Designing a small binder for a Pseudomonas DUF4326 domain-containing protein

How can a binder grip a surface where acidic side chains sit among oily ones? Burying hydrophobic groups is favorable, but shielding a charge from water is costly unless it finds a partner. A mostly helical site on a DUF4326 domain-containing protein from Pseudomonas sp. poses this problem for a 77-residue minibinder. All structures and binding outcomes here are computed predictions, with no assay behind them.

Target sequence: MYTLGTSPQTGEVMVGQPLRIHRQQSPGARIPPHTKVVDRPTRWGNPWMVRSDEAGWYVQDTRSGRVARVCSEADARELALIYFEEWARPQAMLVQQQLRGWNLACWCKPPIPCHVDVLLEIANTGLRYEAA

Starting binder: QKTVYELFKELAERVLRERGFEKASRRQRRLIVRHFFIHLRYQMQQLLKAAKSEEEKENVRRTFEEFSRAFLREYGQ

In silico complex, binder last:
Amino acid sequence: MYTLGTSPQTGEVMVGQPLRIHRQQSPGARIPPHTKVVDRPTRWGNPWMVRSDEAGWYVQDTRSGRVARVCSEADARELALIYFEEWARPQAMLVQQQLRGWNLACWCKPPIPCHVDVLLEIANTGLRYEAA
Amino acid sequence: QKTVYELFKELAERVLRERGFEKASRRQRRLIVRHFFIHLRYQMQQLLKAAKSEEEKENVRRTFEEFSRAFLREYGQ
């Protein structure tokens, strides 16, 4: 099965695996065809936010308000992704049903790892893009 | 009164139990190990901040290294 998408940089139709698309805030920015947004407030947004205050870095679960303190921004980003994967992976069937084969767009700037990377992996598990 | 090693052990036991390590898949176990080390680093940082001497800091650091090696040997597969 082929996956088609359009490069936001070149406008060319691409054949291959679904892409992570960086949403830009510029006035002319548009979401490419065959692309779903997965930021908050959509159901696929990461509810674990990386935050900091005078005491340092933490991850906050925006639904419960619960906080986990960590040493660094890098640890906070990693922990937020761990929590997101633990939440998303048990829902793999729903993720595949809704997101498989779609490019996924988020505000996170590449190459910073984000929840879109987790969703792309889960949604497209078992797809093959080359002859085996 | 607890040693630094005992504090690390309590953290490990809590994280492993609360996240169901024994029944977890291999992938989930790797996430739990990563999760544990994020918290262990934070606990070490808090102990270093509380230390009043270089001897205490050295004990915290040495214990962290010893505990980390033992933990990975047992659970890092």

The binder's second helix makes most of the contacts. Each round changes the current lead, initially this starting binder, and is compared with it.

What does I38K do, midway along the contact helix? It is predicted to impair binding severely. The binder's I38 nestles among the target's V70, D75, E78 and L79, while the lysine variant cannot be placed reliably. Burying a charge beside valine and leucine probably costs more than the nearby acids repay.

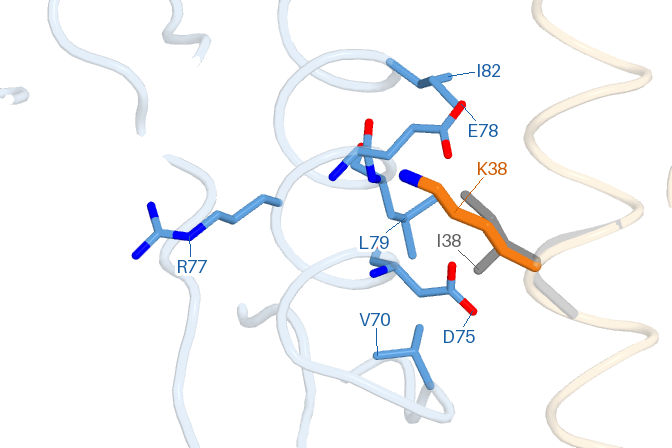
I38K laid onto the earlier pose near target V70, D75, E78 and L79, with the old side chain gray, the new one orange and target residues blue. In every panel, a dashed line is a polar contact in that particular model; some don't hold up in repeat predictions, and the text doesn't count them.

How does R27E fare? The change is predicted to diminish binding. The binder's R27 forms salt bridges with target E85 and E121 and rests against the like-charged R89. Glutamate gives these up and puts negative charge near E85, which likely repels it.

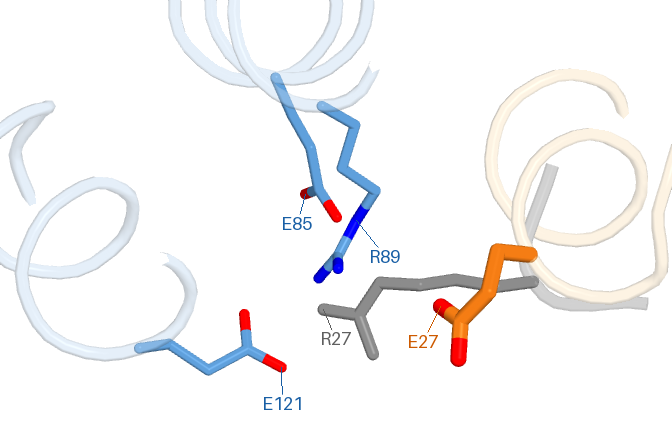
R27E beside target E85, R89 and E121.

What about Y42R? Predicted binding is impaired. The binder's Y42 covers target R69, V70 and C71. Arginine loses C71, and binder L31 slips off target I82. A flexible cation may be a poor substitute for a flat ring next to another arginine.

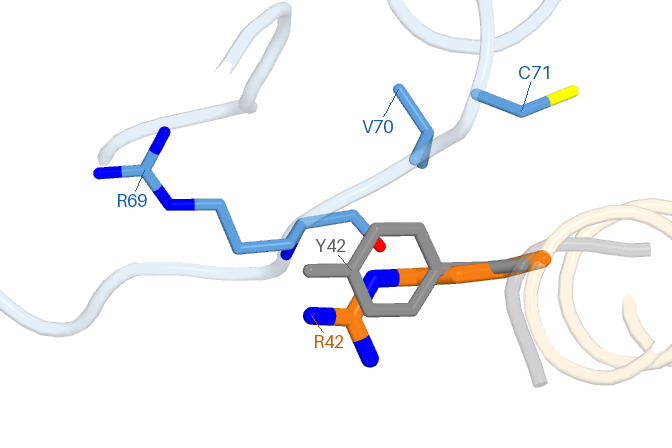
Y42R with target R69, V70 and C71.

What happens with R34Y and I38V together? The pair is predicted to diminish binding sharply, leaving no trustworthy model of the complex. The binder's R34 normally lies against target I82 and pairs with E78, a salt bridge tyrosine cannot make, while valine shortens the side chain facing target V70 and L79. This round cannot apportion the blame.

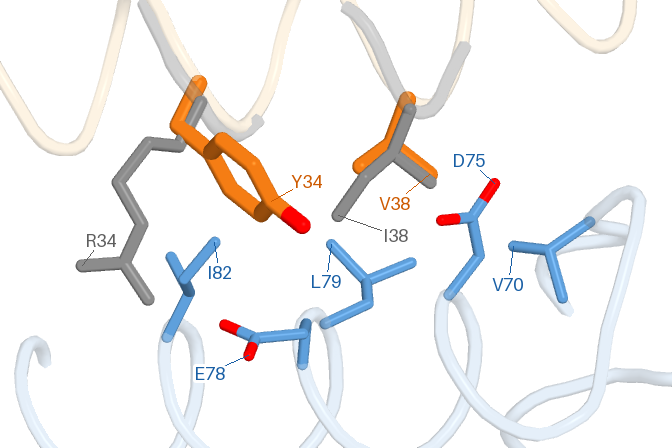
R34Y and I38V among target V70, D75, E78, L79 and I82.

How does L31F compare? It is expected to impair binding. The binder's leucine touches target I82 and E85, but phenylalanine keeps only E85, suggesting that the rigid ring fits this space less well.

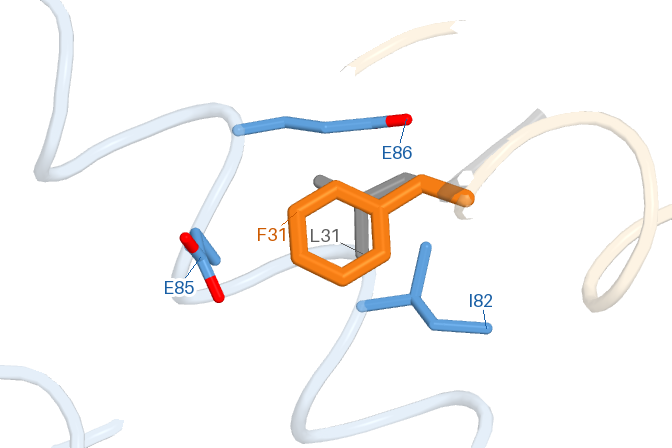
L31F near target I82, E85 and E86.

What follows from Y42Q? Binding is predicted to diminish. Glutamine keeps target V70 and hydrogen-bonds to the C71 backbone, which binder R41 now also approaches by contacting that cysteine, but the contact with target R69 goes. The polar bond apparently cannot replace the ring's broad surface.

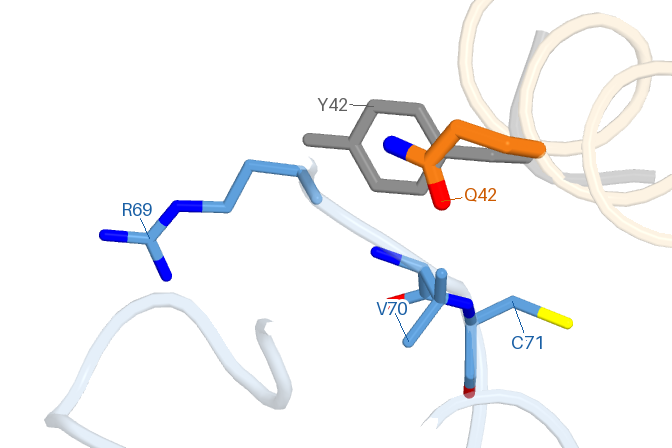
Y42Q with target R69, V70 and C71.

And R41N combined with Y42W? Together they are predicted to impair binding. Tryptophan keeps tyrosine's partners, but asparagine gives up the salt bridge from binder R41 to target D75 and only grazes C71. Elsewhere, binder R19 gains target Y83 and binder R34 loses target I82. The broken bridge is a plausible cause, though neither change is isolated.

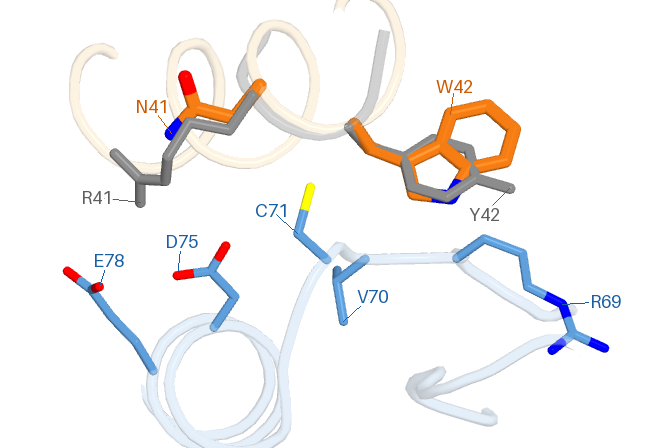
R41N and Y42W near target R69, V70, C71 and D75.

What is the effect of Y42F? Predicted binding is essentially unchanged, and the current lead stays. Phenylalanine covers target R69, V70 and C71 just as tyrosine does, so the ring seems to matter more than its hydroxyl.

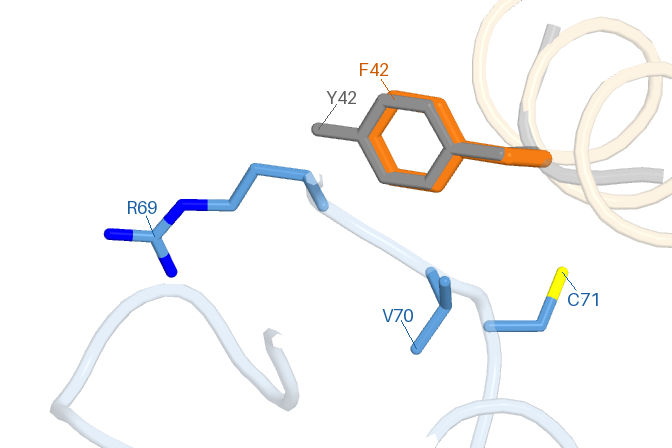
Y42F with target R69, V70 and C71.

How do R27E and R34K behave together? They are predicted to diminish binding. Glutamate again faces target E85 with like charge. Lysine, though still positive, loses arginine's bridge to target E78 and scarcely reaches E78 or I82. Since R27E is unfavorable alone, lysine's share is uncertain.

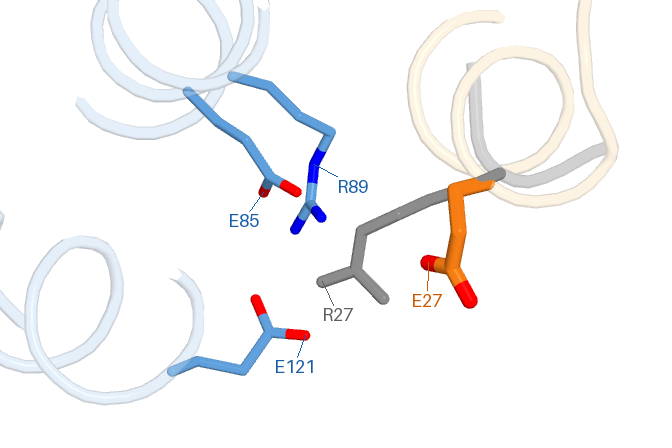
R27E beside target E85, R89 and E121.

Where does R27F lead? It is predicted to impair binding. The ring rests on target E85 and R89 but cannot form arginine's salt bridges, and binder L31 loses target I82. This packing seems too little to cover those losses.

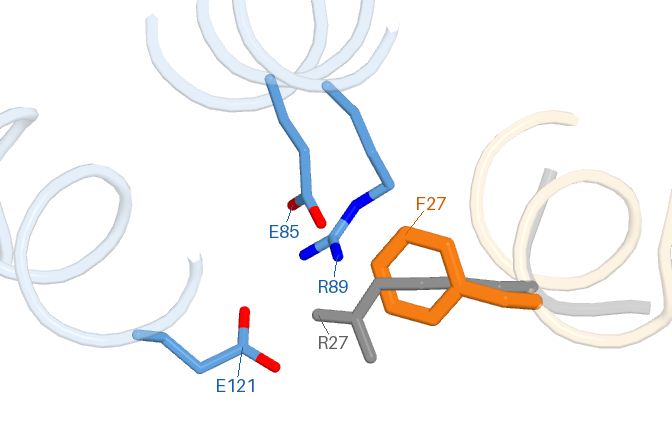
R27F beside target E85, R89 and E121.

What comes of R41Y? Binding is predicted to diminish drastically, and the binder's placement becomes uncertain. A neutral, bulky ring cannot reproduce arginine's salt bridge to target D75, which may anchor this end of the helix.

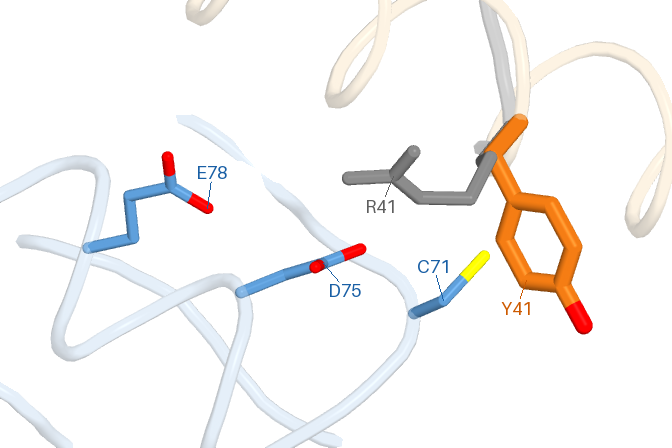
R41Y laid onto the earlier pose near target C71, D75 and E78.

What does R34Y do alone? It is predicted to impair binding. Tyrosine merely brushes target E78 and I82, where arginine packs closely and bridges to E78, and binder R27 loses its bridge to target E121. The drop is smaller than with I38V included, suggesting that valine adds to the damage in that pairing.

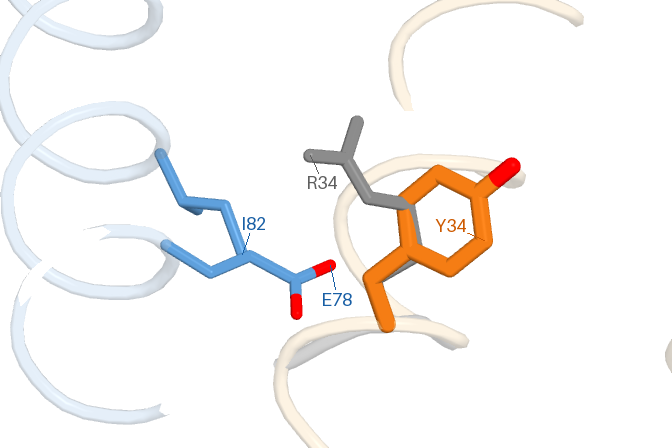
R34Y next to target E78 and I82.

What about R27W with I38V? The combination is predicted to improve binding and becomes the current lead. Tryptophan trades arginine's salt bridges for packing against target R89 and P90, while valine keeps target V70, E78 and L79 but releases D75. Binder L31 gains target E86, binder R34 adds a bridge to target E85, and binder R41 settles against target D75. The larger ring may succeed by reaching P90, which phenylalanine misses, but neither change can be credited alone.

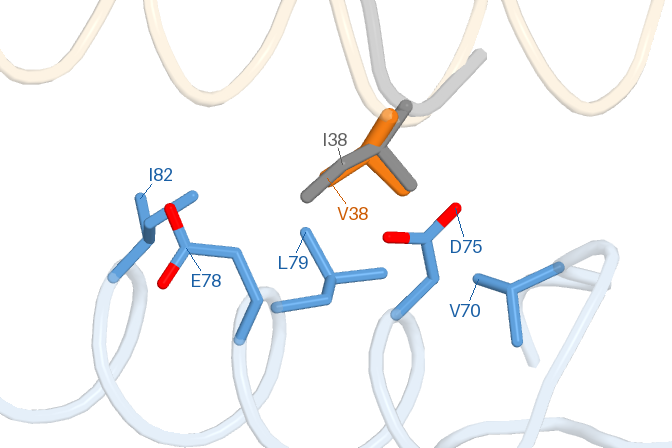
I38V among target V70, D75, E78, L79 and I82.

How does the current lead respond to R41Q? The change is predicted to impair binding heavily, with no dependable binding arrangement. Arginine both leans on target D75 and pairs with its charge. Glutamine is polar but neutral, like the earlier asparagine, so positive charge is probably what counts.

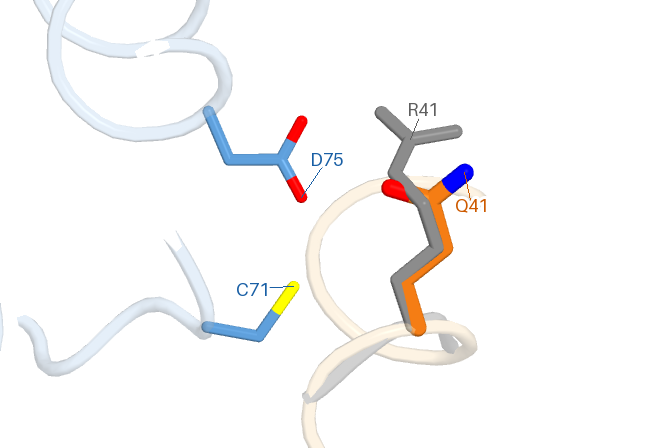
R41Q laid onto the earlier pose near target C71 and D75.

What does R19K do, over on the binder's first helix? It makes no appreciable difference to predicted binding and is not adopted. Lysine preserves arginine's salt bridge to target E86.

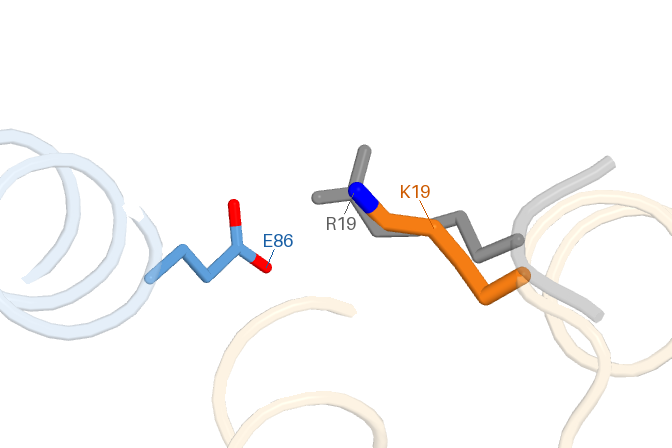
R19K with target E86.

How does L31A turn out? It is predicted to diminish binding greatly. Leucine contacts target I82, E85 and E86, whereas alanine only skims I82 and E86. Binder W27 picks up target E85 and E86, and binder V38 picks up target D75, but these shifts apparently cannot make up for the missing bulk.

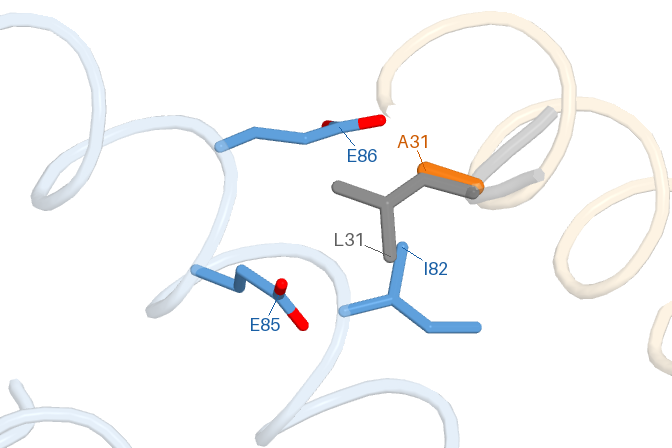
L31A near target I82, E85 and E86.

What is the result of H35Y? It is predicted to boost binding, and it joins R27W and I38V in the current lead. The binder's histidine now touches only target L79 and I82; tyrosine keeps these and restores the starting design's contact with Y83, although binder Y42 loses target C71. The longer ring plausibly covers this hydrophobic patch more fully.

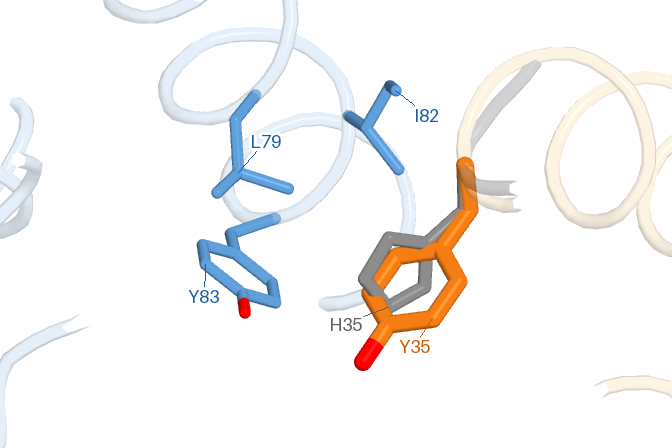
H35Y against target L79, I82 and Y83.

What about R19T? Predicted binding holds about level, so the current lead stands. Threonine loses the bridge to target E86 and finds no lasting contact, implying that this bridge contributes little.

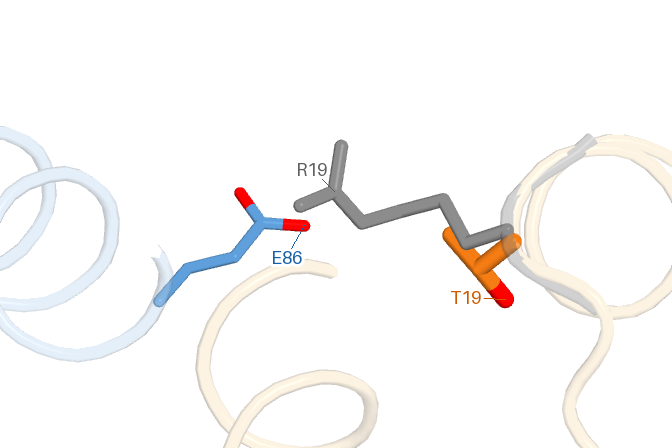
R19T with target E86.

Which design ranks best overall? The one carrying R27W, H35Y and I38V is predicted to improve binding greatly over the start, and its interface is modelled with confidence.

Final binder: QKTVYELFKELAERVLRERGFEKASRWQRRLIVRYFFVHLRYQMQQLLKAAKSEEEKENVRRTFEEFSRAFLREYGQ

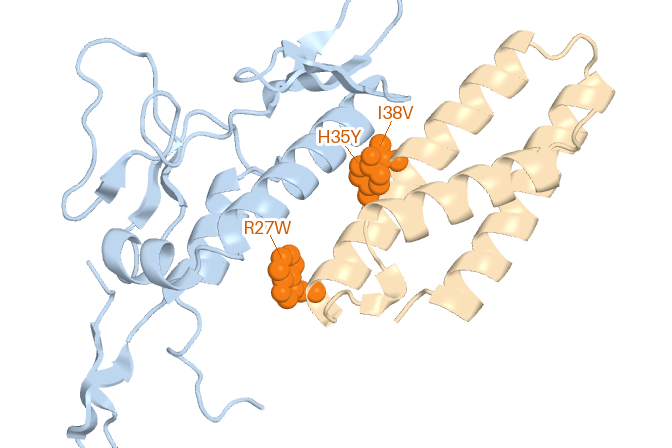
The whole final complex, with the target pale blue, the binder pale orange and the side chains that differ from the start as orange spheres.

So what does this target want from a binder? The predictions favor a helix with fitted hydrophobic side chains flanked by arginines. On the binder, that means leucine at 31, tyrosine at 35 over target L79, I82 and Y83, a branched hydrophobic residue at 38 against target V70 and L79, and tyrosine or phenylalanine at 42 over target R69 and V70. Arginine is favored at binder position 41 for target D75, and at 34 for target E78 and E85. Tryptophan at binder position 27, against target R89 and P90, and valine at 38 are supported only as a pair.

Binder position 19 appears tolerant, and binder Q45, which hydrogen-bonds to the target's C71 backbone, is untested. Within the binder, the predictions argue most strongly against lysine at 38, a neutral residue at 41 and alanine at 31. They also disfavor glutamate or phenylalanine at 27, phenylalanine at 31, tyrosine at 34 and giving up the ring at 42.